# Redesigning a two-helix minibinder against RlpA

The target is a domain-sized sequence of the probable endolytic peptidoglycan transglycosylase RlpA from Bacteroidota bacterium.

Target: MKALLFVFCFFLAMPFEAQRADSIQVGTASFYAGKFEGRKCSSGEIFRQNKLTAAHKTLKFGTWVRVINLRNDSSVIVRINDRLPRSSRRCIDLTKRAAQRLNFLSKGVTKVRIEILKDSLP

Starting binder, our first baseline: SELVKRLKKEIKELEGQQVTLFLHAEDGIRDILDEAKERIKAGEDAEEVAKEAEAKIKGVLKDYYAELAKLQKQKNKAEAELKRNQ

Computed backbone of the complex, before any changes:
């Protein structure tokens, strides 16, 4: 029992802690309307509802984030490839596929925590 | 039945799309107004800036109501089919 608990804590700490986000944001998430399919994102990339991507107010394009739905604790990892207006009441706008993974399509919006993922230190 | 279950899910997801469609329109209008405010502060003619902002807002609203009408039509169709199968 004690050895299993130690190994369990070690695995949870080591790989997960190595990719821990440097900053955290809490706010409202929504998802893109269907009419955006095939349009060009701010990054120049073509928007696809079936990809795991998102719009954010300020994060650099190509940034990976973990989005946690605070209503049900589900999460998804998405790449920032688009821009959301600074004045928006939302902090992130997700593809339909990402919103499906977070199980909030029927609500249209949910409260999220956003963790910025870093692969290495500069 | 599986059909009834699928139709109920479809109706709920269309309602979610109506919520997000509204938020997208709100953002578009807010962004236009914020840009107009900054342009006036920068010394551009207020009447000309306001006229341009109004035209852009009308475009956003036109797009919003067109998409809303599409969603409502889809929802009505699903609701009618649901009623026939209950």
């Amino acid at each position: 029992m004690k050895a299993l608990l130690f190994v369990f804590c070690f695995f949870l700490a080591m790989p997960f802690e190595a990719q821990r986000a440097d900053s955290i944001q809490v706010g409202t998430a929504s998802f893109y309307a269907g009419k955006f399919e095939g349009r060009k994102c701010s990054s120049g990339e073509i928007f696809r509802q079936n990809k795991l991507t998102a719009a954010h107010k300020t994060l650099k394009f190509g940034t990976w984030v973990r989005v946690i739905n605070l209503r049900n604790d589900s999460s998804v990892i998405v790449r920032i490839n688009d821009r959301l207006p600074r004045s928006s009441r939302r902090c992130i706008d997700l593809t339909k596929r990402a919103a499906q993974r977070l199980n909030f399509l029927s609500k249209g919006v949910t409260k999220v925590r956003i963790e910025i993922l870093k692969d290495s230190l500069p | 039945s599986e059909l009834v279950k699928r139709l109920k899910k479809e109706i709920k997801e269309l309602e979610g799309q109506q919520v997000t469609l509204f938020l997208h329109a709100e953002d578009g209008i807010r962004d236009i107004l914020d840009e107009a405010k900054e342009r006036i502060k920068a010394g551009e003619d207020a009447e000309e800036v306001a006229k341009e902002a109004e035209a852009k807002i009308k475009g956003v609203l036109k797009d919003y109501y067109a998409e809303l009408a599409k969603l409502q039509k889809q929802k009505n169709k699903a609701e009618a089919e649901l009623k026939r199968n209950q």

Every structure and every effect described here is computed from modelled interfaces; none has been measured in an experiment.

## E26A + D34T

We begin on the binder's first helix. Glu26 forms a salt bridge with the target's Arg89, while the binder's Asp34 only grazes the target's Ser87. The step replaces them with alanine and threonine.

The pair is strongly disfavored by the calculation, so the baseline stays as it is. The model no longer finds a placement it can trust, and there are no new contacts to read. A likely reason is lost charge: neither newcomer carries the negative charge that suits an arginine-bearing surface.

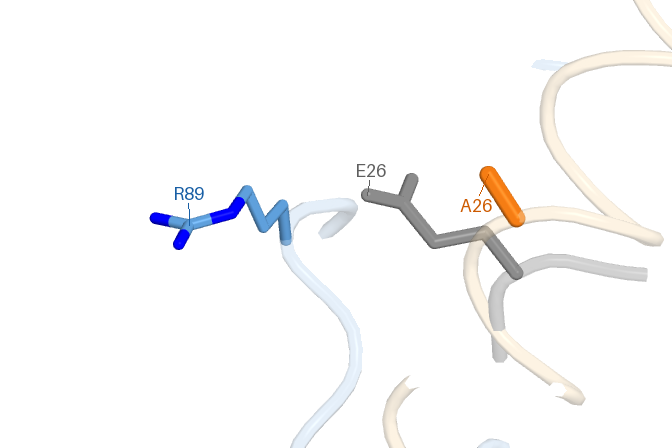
E26A in close-up, with the old side chain gray, the new one orange and the target's Arg89 blue. The close-ups each come from a single predicted structure, whose polar contacts are dashed; the text goes by what most predictions agree on, which may be fewer bonds.

## D27S + D34E

One position along, the binder's Asp27 is busy. It packs against the target's Pro85 and Ser88, hydrogen-bonds to Ser88 and forms a salt bridge with Arg90. Here it becomes serine, and Asp34, still just grazing the target's Ser87, becomes glutamate.

This step is expected to hurt, and badly; the baseline is kept. Again the modelled pose is unreliable. Serine is polar but uncharged, so the loss of the partner for the target's Arg90 probably matters. Asp34 keeps its charge in this variant, though the two mutations are not tested apart.

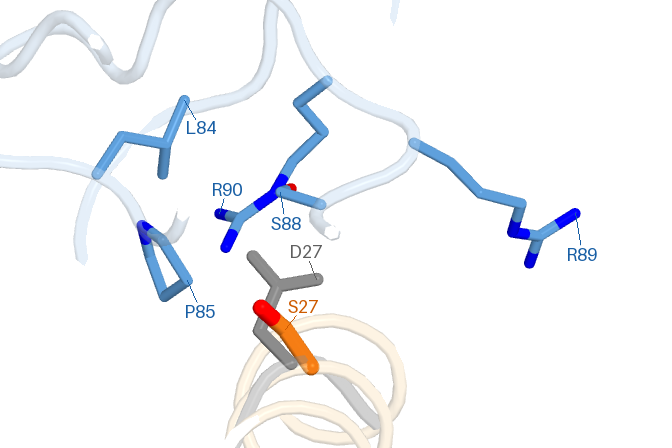
D27S, laid onto the earlier design's pose, near the target's Leu84, Pro85, Ser88, Arg89 and Arg90.

## H24M + R30Q

The binder's His24 sits mid-helix, packing on the target's Tyr32 and Phe36 and hydrogen-bonding to Arg90 and Asp93. Further along, the binder's Arg30 packs on Ser87 and hydrogen-bonds to that residue's backbone, although it also lies near the like-charged Arg89. The mutations bring in methionine and glutamine.

How does the calculation respond? It disfavors the pair by a wide margin, and we return to the baseline. No dependable pose emerges. Methionine can pack, but its side chain is a poor substitute for histidine's hydrogen bonding, which may be part of the cost.

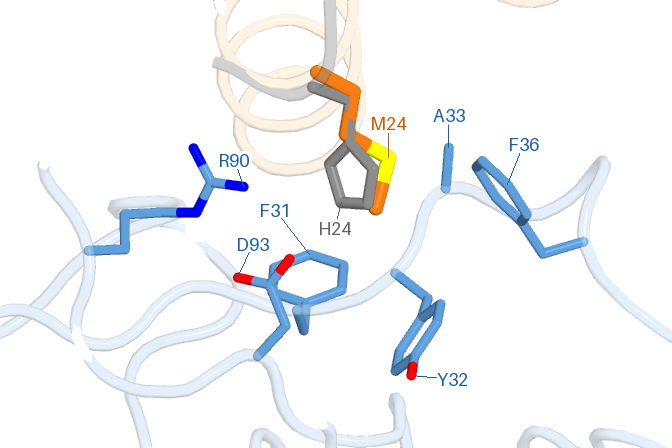
H24M beside the target's Phe31, Tyr32, Ala33, Phe36, Arg90 and Asp93.

## T20P + E67N

Now to the binder's Thr20, on helix 1, which packs on the target's Phe31 and hydrogen-bonds to its backbone. On helix 2, the binder's Glu67 packs on the target's Lys35. The step installs proline and asparagine.

This combination is favored by the calculation, a plain improvement, and becomes the new baseline. Pro20 keeps the packing on Phe31 but not the hydrogen bond, and Asn67 makes only slight contact with Lys35. Elsewhere, the binder's Val19 now packs on the target's Gly108, and its Asp63 forms a salt bridge with Lys35. His24 gives up its packing on Tyr32 and its hydrogen bonds to Arg90 and Asp93. The new contacts may outweigh the lost ones, but the two mutations cannot be credited separately.

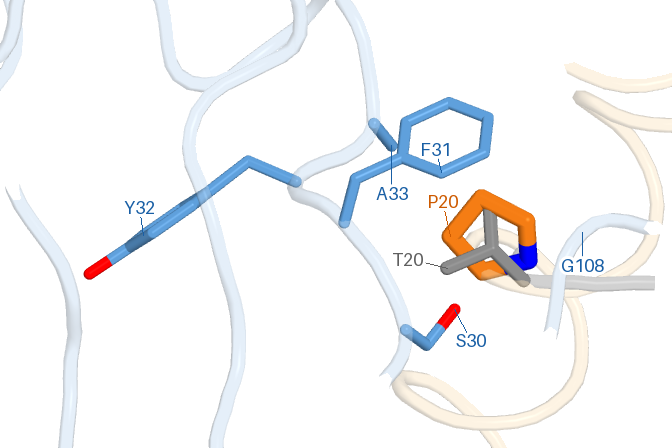
T20P near the target's Ser30, Phe31, Tyr32, Ala33 and Gly108.

## P20H + L23Y

From this baseline, the binder's Pro20 packs on the target's Phe31, and its Leu23 packs on the target's Arg90. Both now receive a ring: histidine at 20, tyrosine at 23.

The step is expected to hurt greatly, and the baseline does not move. The model cannot place the variant with confidence. Both replacements are larger and more polar than the residues they displace, so a poorer fit is plausible, but either one could be responsible.

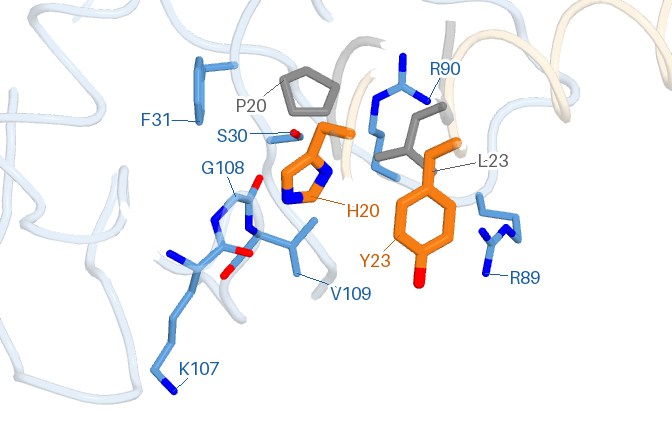
P20H and L23Y, laid onto the earlier design's pose, with the target's Ser30, Phe31, Arg89, Arg90, Lys107, Gly108 and Val109.

## D27L + D31L

Two aspartates on the binder's first helix change together. Asp27 packs on the target's Pro85 and Ser88 and pairs with Arg90; Asp31 hydrogen-bonds to the target's Ser87. Both become leucine.

The calculation turns sharply against the pair, leaving the baseline in place. There is no trustworthy pose to inspect. Leucine offers greasy surface but neither charge nor hydrogen bonding, a likely mismatch for arginine and serine neighbors.

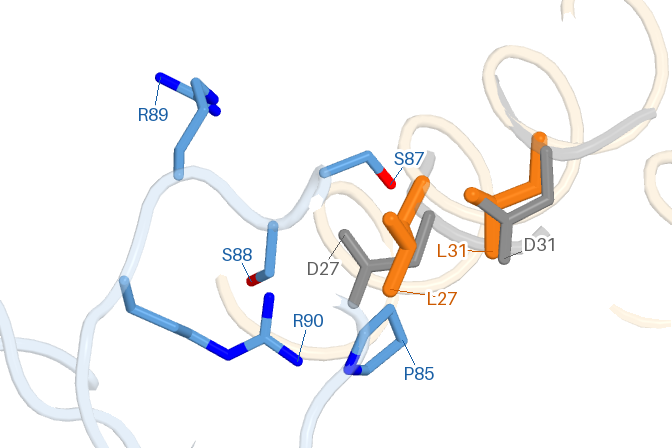
D27L and D31L, laid onto the earlier design's pose, with the target's Pro85, Ser87, Ser88, Arg89 and Arg90.

## E26Y + D27H

This step takes on the binder's neighboring acids at once. Glu26 holds its salt bridge with the target's Arg89, and Asp27 holds its own with Arg90 while packing on Pro85 and Ser88. Tyrosine and histidine take their places.

Large harm is expected, so the baseline is retained. The predicted complex loses its definition. Both rings can form polar contacts, but neither supplies the negative charge that the two arginines had opposite them, which is the simplest explanation.

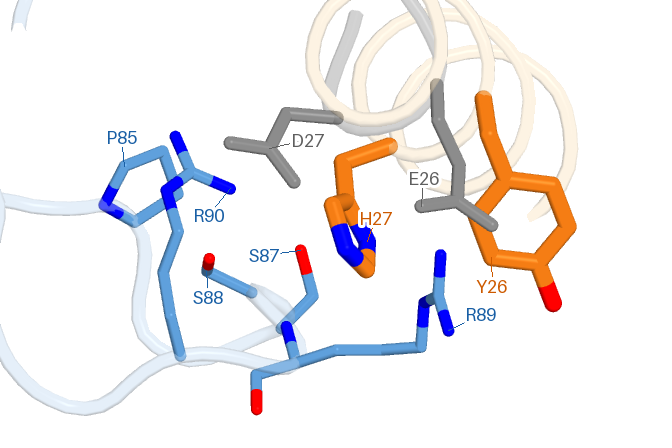
E26Y and D27H, laid onto the earlier design's pose, with the target's Pro85, Ser87, Ser88, Arg89 and Arg90.

## L23F + E26L

The binder's Leu23, packed on the target's Arg90, becomes phenylalanine. Glu26, paired with the target's Arg89, becomes leucine.

The result is heavily disfavored by the calculation, and the baseline carries on unchanged. Once more the pose is too uncertain to interpret. Losing the negative charge at 26 probably contributes; whether the larger ring at 23 also does harm cannot be told from this pair.

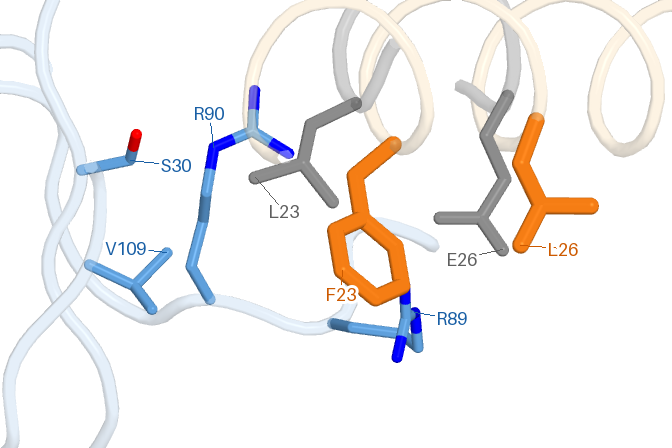
L23F and E26L, laid onto the earlier design's pose, with the target's Ser30, Arg89, Arg90 and Val109.

## P20W + D63E

Back to the binder's Pro20, which packs on the target's Phe31, this time with the largest side chain available: tryptophan. On helix 2, the binder's Asp63, in a salt bridge with the target's Lys35, is lengthened to glutamate.

Despite a confident pose, this step is expected to hurt a great deal, and the baseline holds. Trp20 reaches Phe31, Tyr32 and Ala33 and hydrogen-bonds to Asp93. The binder's Lys12 now packs on Ser106, and its Glu13 packs on and pairs with Lys96. Against that, Glu63 hardly meets Lys35, and His24 loses its packing on Phe36. So more contacts need not mean a better design; tryptophan's bulk may force a costly rearrangement.

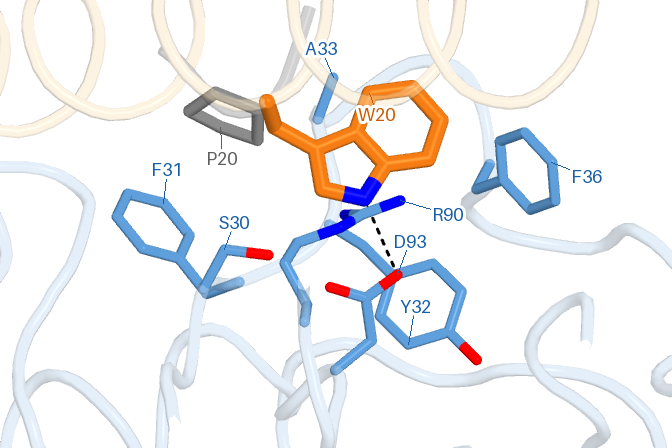
P20W near the target's Ser30, Phe31, Tyr32, Ala33, Phe36, Arg90 and Asp93.

## P20S + E26Q

What about something small at position 20? Pro20, still packed on the target's Phe31, becomes serine, and the binder's Glu26, paired with the target's Arg89, becomes glutamine.

The calculation strongly disfavors the change, and the baseline survives. No firm pose is predicted. Glutamine is close to glutamate in size but uncharged, so the lost salt bridge is a reasonable suspect, with serine's contribution left open.

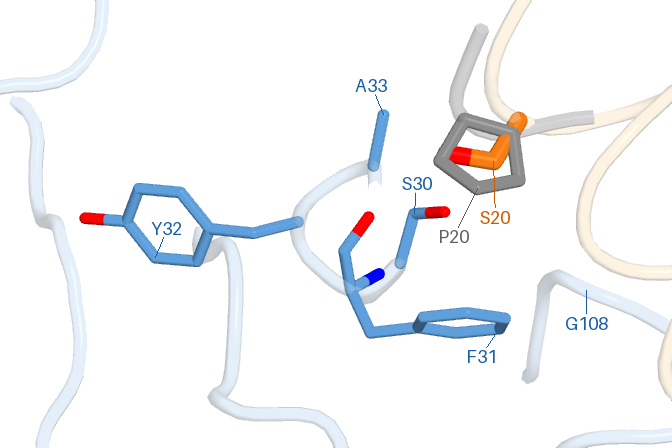
P20S, laid onto the earlier design's pose, with the target's Ser30, Phe31, Tyr32, Ala33 and Gly108.

## H24V + D34H

In the current baseline, the binder's His24 packs on the target's Phe36 and hydrogen-bonds to Lys35, while Asp34 merely skims Ser87. They become valine and histidine.

Again the expectation is serious harm, and we keep the baseline. The variant has no reliable placement. Valine's side chain cannot hydrogen-bond, so the loss of polar character at 24 is a likely factor, as it may be with methionine there.

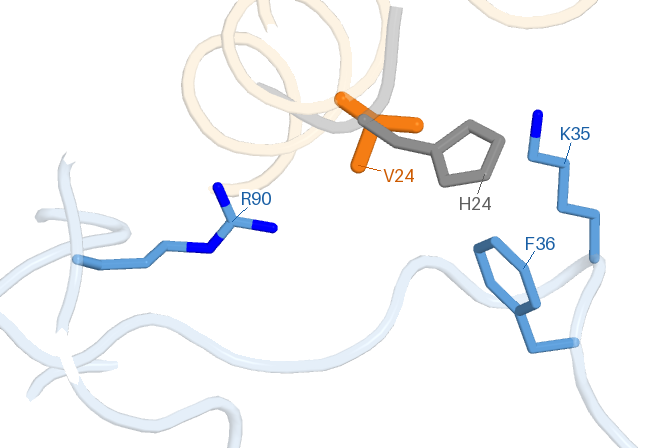
H24V, laid onto the earlier design's pose, with the target's Lys35, Phe36 and Arg90.

## Q17E + K51E

The binder's Gln17, on helix 1, packs on the target's Phe31. Lys51, on helix 2, has no steady contact with the target. Both become glutamate.

This step is favored by the calculation, clearly so, and it gives us a new baseline. Glu17 still packs on Phe31, adds Ala33, hydrogen-bonds to the backbone of Gly34 and forms a salt bridge with Lys96. Glu51 remains away from the target. The new charge pairing at 17 is the likelier source of the gain, though the mutations are not separated.

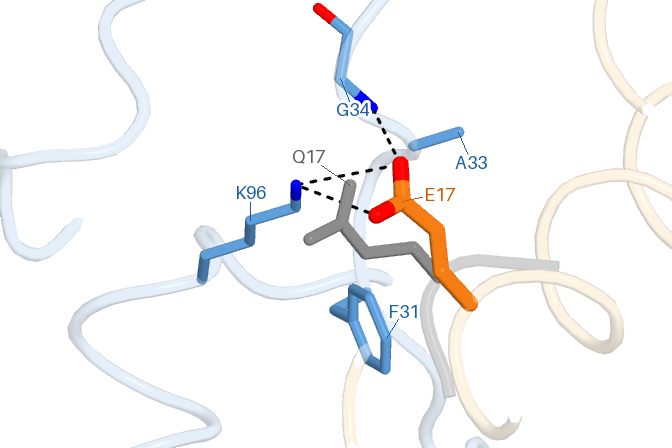
Q17E with the target's Phe31, Ala33, Gly34 and Lys96, the old binder laid onto the new pose.

## E13S + G16S

Near the start of helix 1, the binder's Glu13 packs on the target's Leu105. Gly16 lies lightly against Phe31, Leu105, Ser106, Lys107 and Gly108. Serine goes in at both positions.

The step is expected to hurt severely; the baseline remains. Ser16 does gain a hydrogen bond to the backbone of Leu105 and packs on Ser106, and the binder's Pro20 now packs on Ala33. But Ser13 hardly touches Leu105, and Asn67 no longer packs on Lys35. Glycine's lack of a side chain may suit a crowded spot, although E13S could equally be to blame.

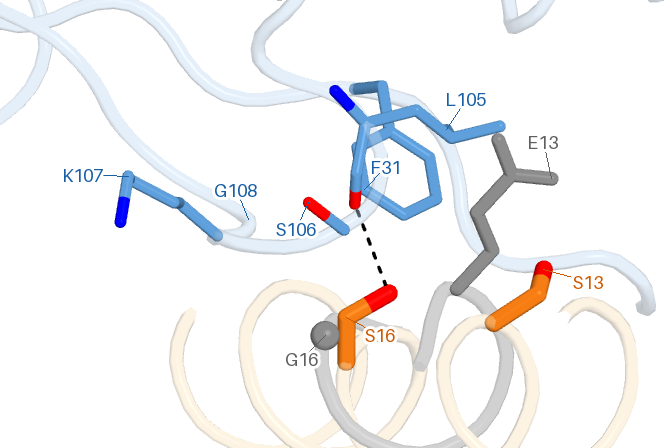
E13S and G16S near the target's Phe31, Leu105, Ser106, Lys107 and Gly108.

## P20A + A46P

Position 20 returns, with proline, packed on the target's Phe31, giving way to alanine. On helix 2, the binder's Ala46, which has no steady target contact, becomes proline.

The calculation sees essentially no difference, so the existing baseline is kept. Ala20 still packs on Phe31, and Pro46 stays clear of the target. Alanine is also small and nonpolar, which may be why it is tolerated.

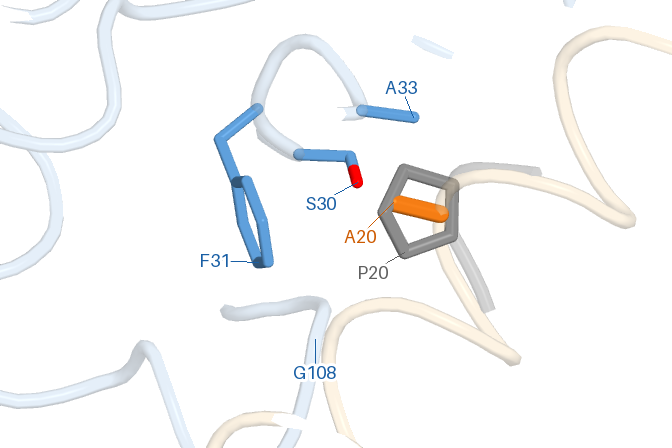
P20A near the target's Ser30, Phe31, Ala33 and Gly108.

## K12A + G28D

The binder's Lys12 lightly touches the target's Ser106, and its Gly28 has no steady partner there. Both are on helix 1. They become alanine and aspartate.

Here the pair is expected to help, by a plain margin, and it becomes the baseline. Ala12 touches Ser106 just as lightly, and Asp28 still has no steady partner. Elsewhere, the binder's Leu21 packs on Ala33 and His24 hydrogen-bonds to Asp93. The direct contacts at 12 and 28 do not explain the gain.

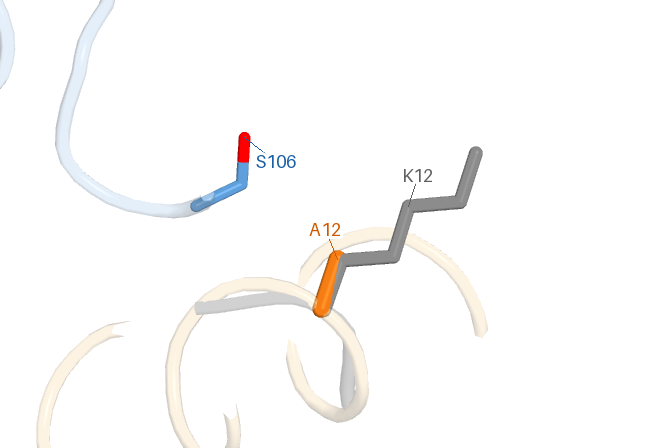
K12A beside the target's Ser106.

## E35K + N76A

Two binder residues without steady target contacts change next: Glu35 on helix 1 to lysine, and Asn76 on helix 2 to alanine.

The computed effect is a wash, and the baseline stands. Neither new residue gains a steady contact. Distance from the target is a sufficient explanation.

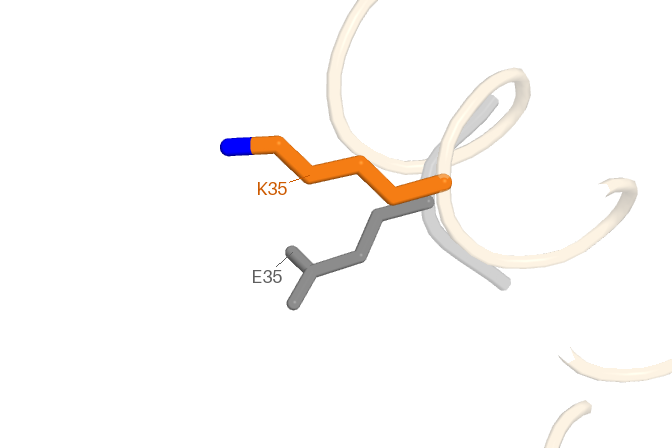
E35K in close-up, with no target residue close enough to be drawn.

## P20S + L23M

Serine comes back at position 20, where Pro20 packs on the target's Phe31, now joined by methionine for Leu23, which packs on the target's Arg90.

The calculation disfavors this step strongly, and the baseline is unchanged. Yet the pose is readable: Ser20 packs on Phe31 and hydrogen-bonds to the backbones of Phe31 and Ala33, Met23 still packs on Arg90, and His24 hydrogen-bonds to Arg90. The losses are Leu21's packing on Ala33 and Asp27's on Pro85. These contacts alone do not account for so large a drop.

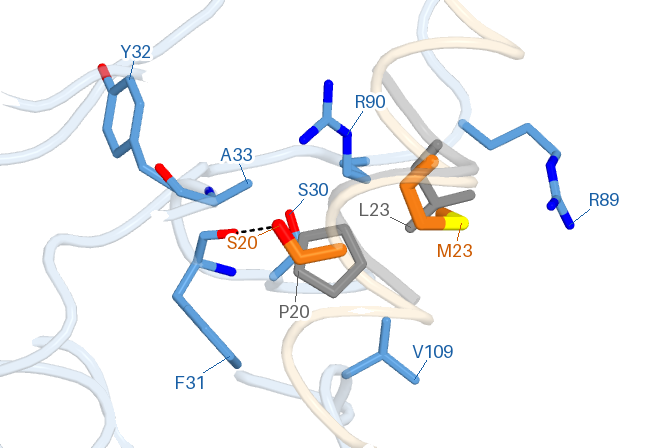
P20S and L23M near the target's Ser30, Phe31, Tyr32, Ala33, Arg89, Arg90 and Val109.

## Q18M + E35K

The binder's Gln18 and Glu35, both on helix 1 and both without steady target contacts, become methionine and lysine.

The step is neither favored nor disfavored by the calculation, and the baseline stays. The mutated residues still make no steady contact. Nearby, Pro20 gains packing on Gly108, His24 gains a hydrogen bond to Arg90, and Val19 loses its packing on Gly108. These small exchanges seem to balance out.

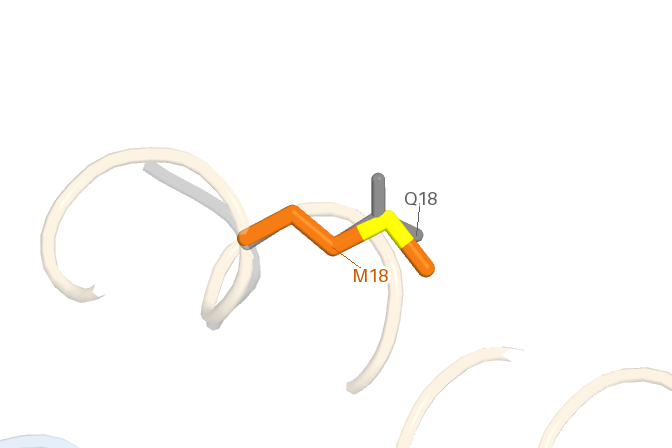
Q18M in close-up, with no target residue close enough to be drawn.

## The overall best design

The overall best is the baseline carrying T20P + E67N + Q17E + K51E + K12A + G28D. The calculation favors it by a large margin over the starting binder.

Final binder: SELVKRLKKEIAELEGEQVPLFLHAEDDIRDILDEAKERIKAGEDAEEVAEEAEAKIKGVLKDYYANLAKLQKQKNKAEAELKRNQ

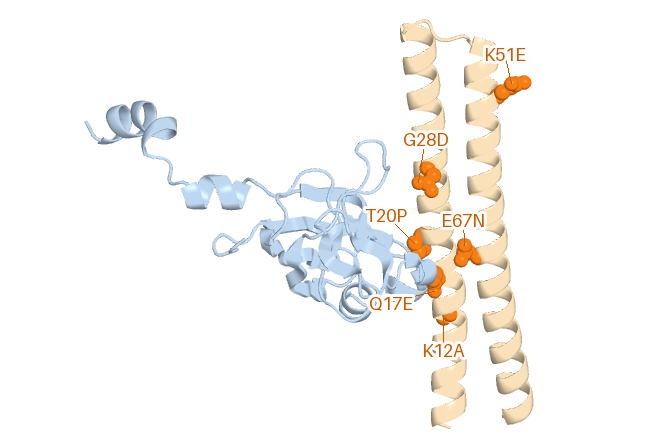
The whole final complex, target pale blue and binder pale orange, with the side chains that differ from the start as orange spheres.

## What this target wants from a binder

The predictions favor a first helix that matches the target's charges. Keep acids at binder positions 26 and 27, facing the target's Arg89 and Arg90. Every uncharged replacement tried at 26, and serine, leucine or histidine at 27, belongs to a strongly disfavored step, though always alongside another mutation. Glutamate at 17 is also favored, probably through the target's Lys96.

Next to the target's Phe31, position 20 seems to want something small and nonpolar. Proline appears in a favored step and alanine looks equivalent, while serine, histidine and tryptophan all occur in strongly disfavored ones. Avoid judging such swaps by contact count alone.

Keep His24, which can both pack and hydrogen-bond, and Leu23, whose tested replacements all fare badly in combination. Retaining Glu13, Gly16, Arg30 and Asp31 is the cautious choice, since changes there have been tried only in disfavored pairs. Asp63 offers a useful negative charge to the target's Lys35.

Away from the target, the calculation is more forgiving: the changes at 18, 35, 46 and 76 make little difference in the pairs tried. K12A + G28D is a reminder that a favored step can lack an obvious explanation at the interface.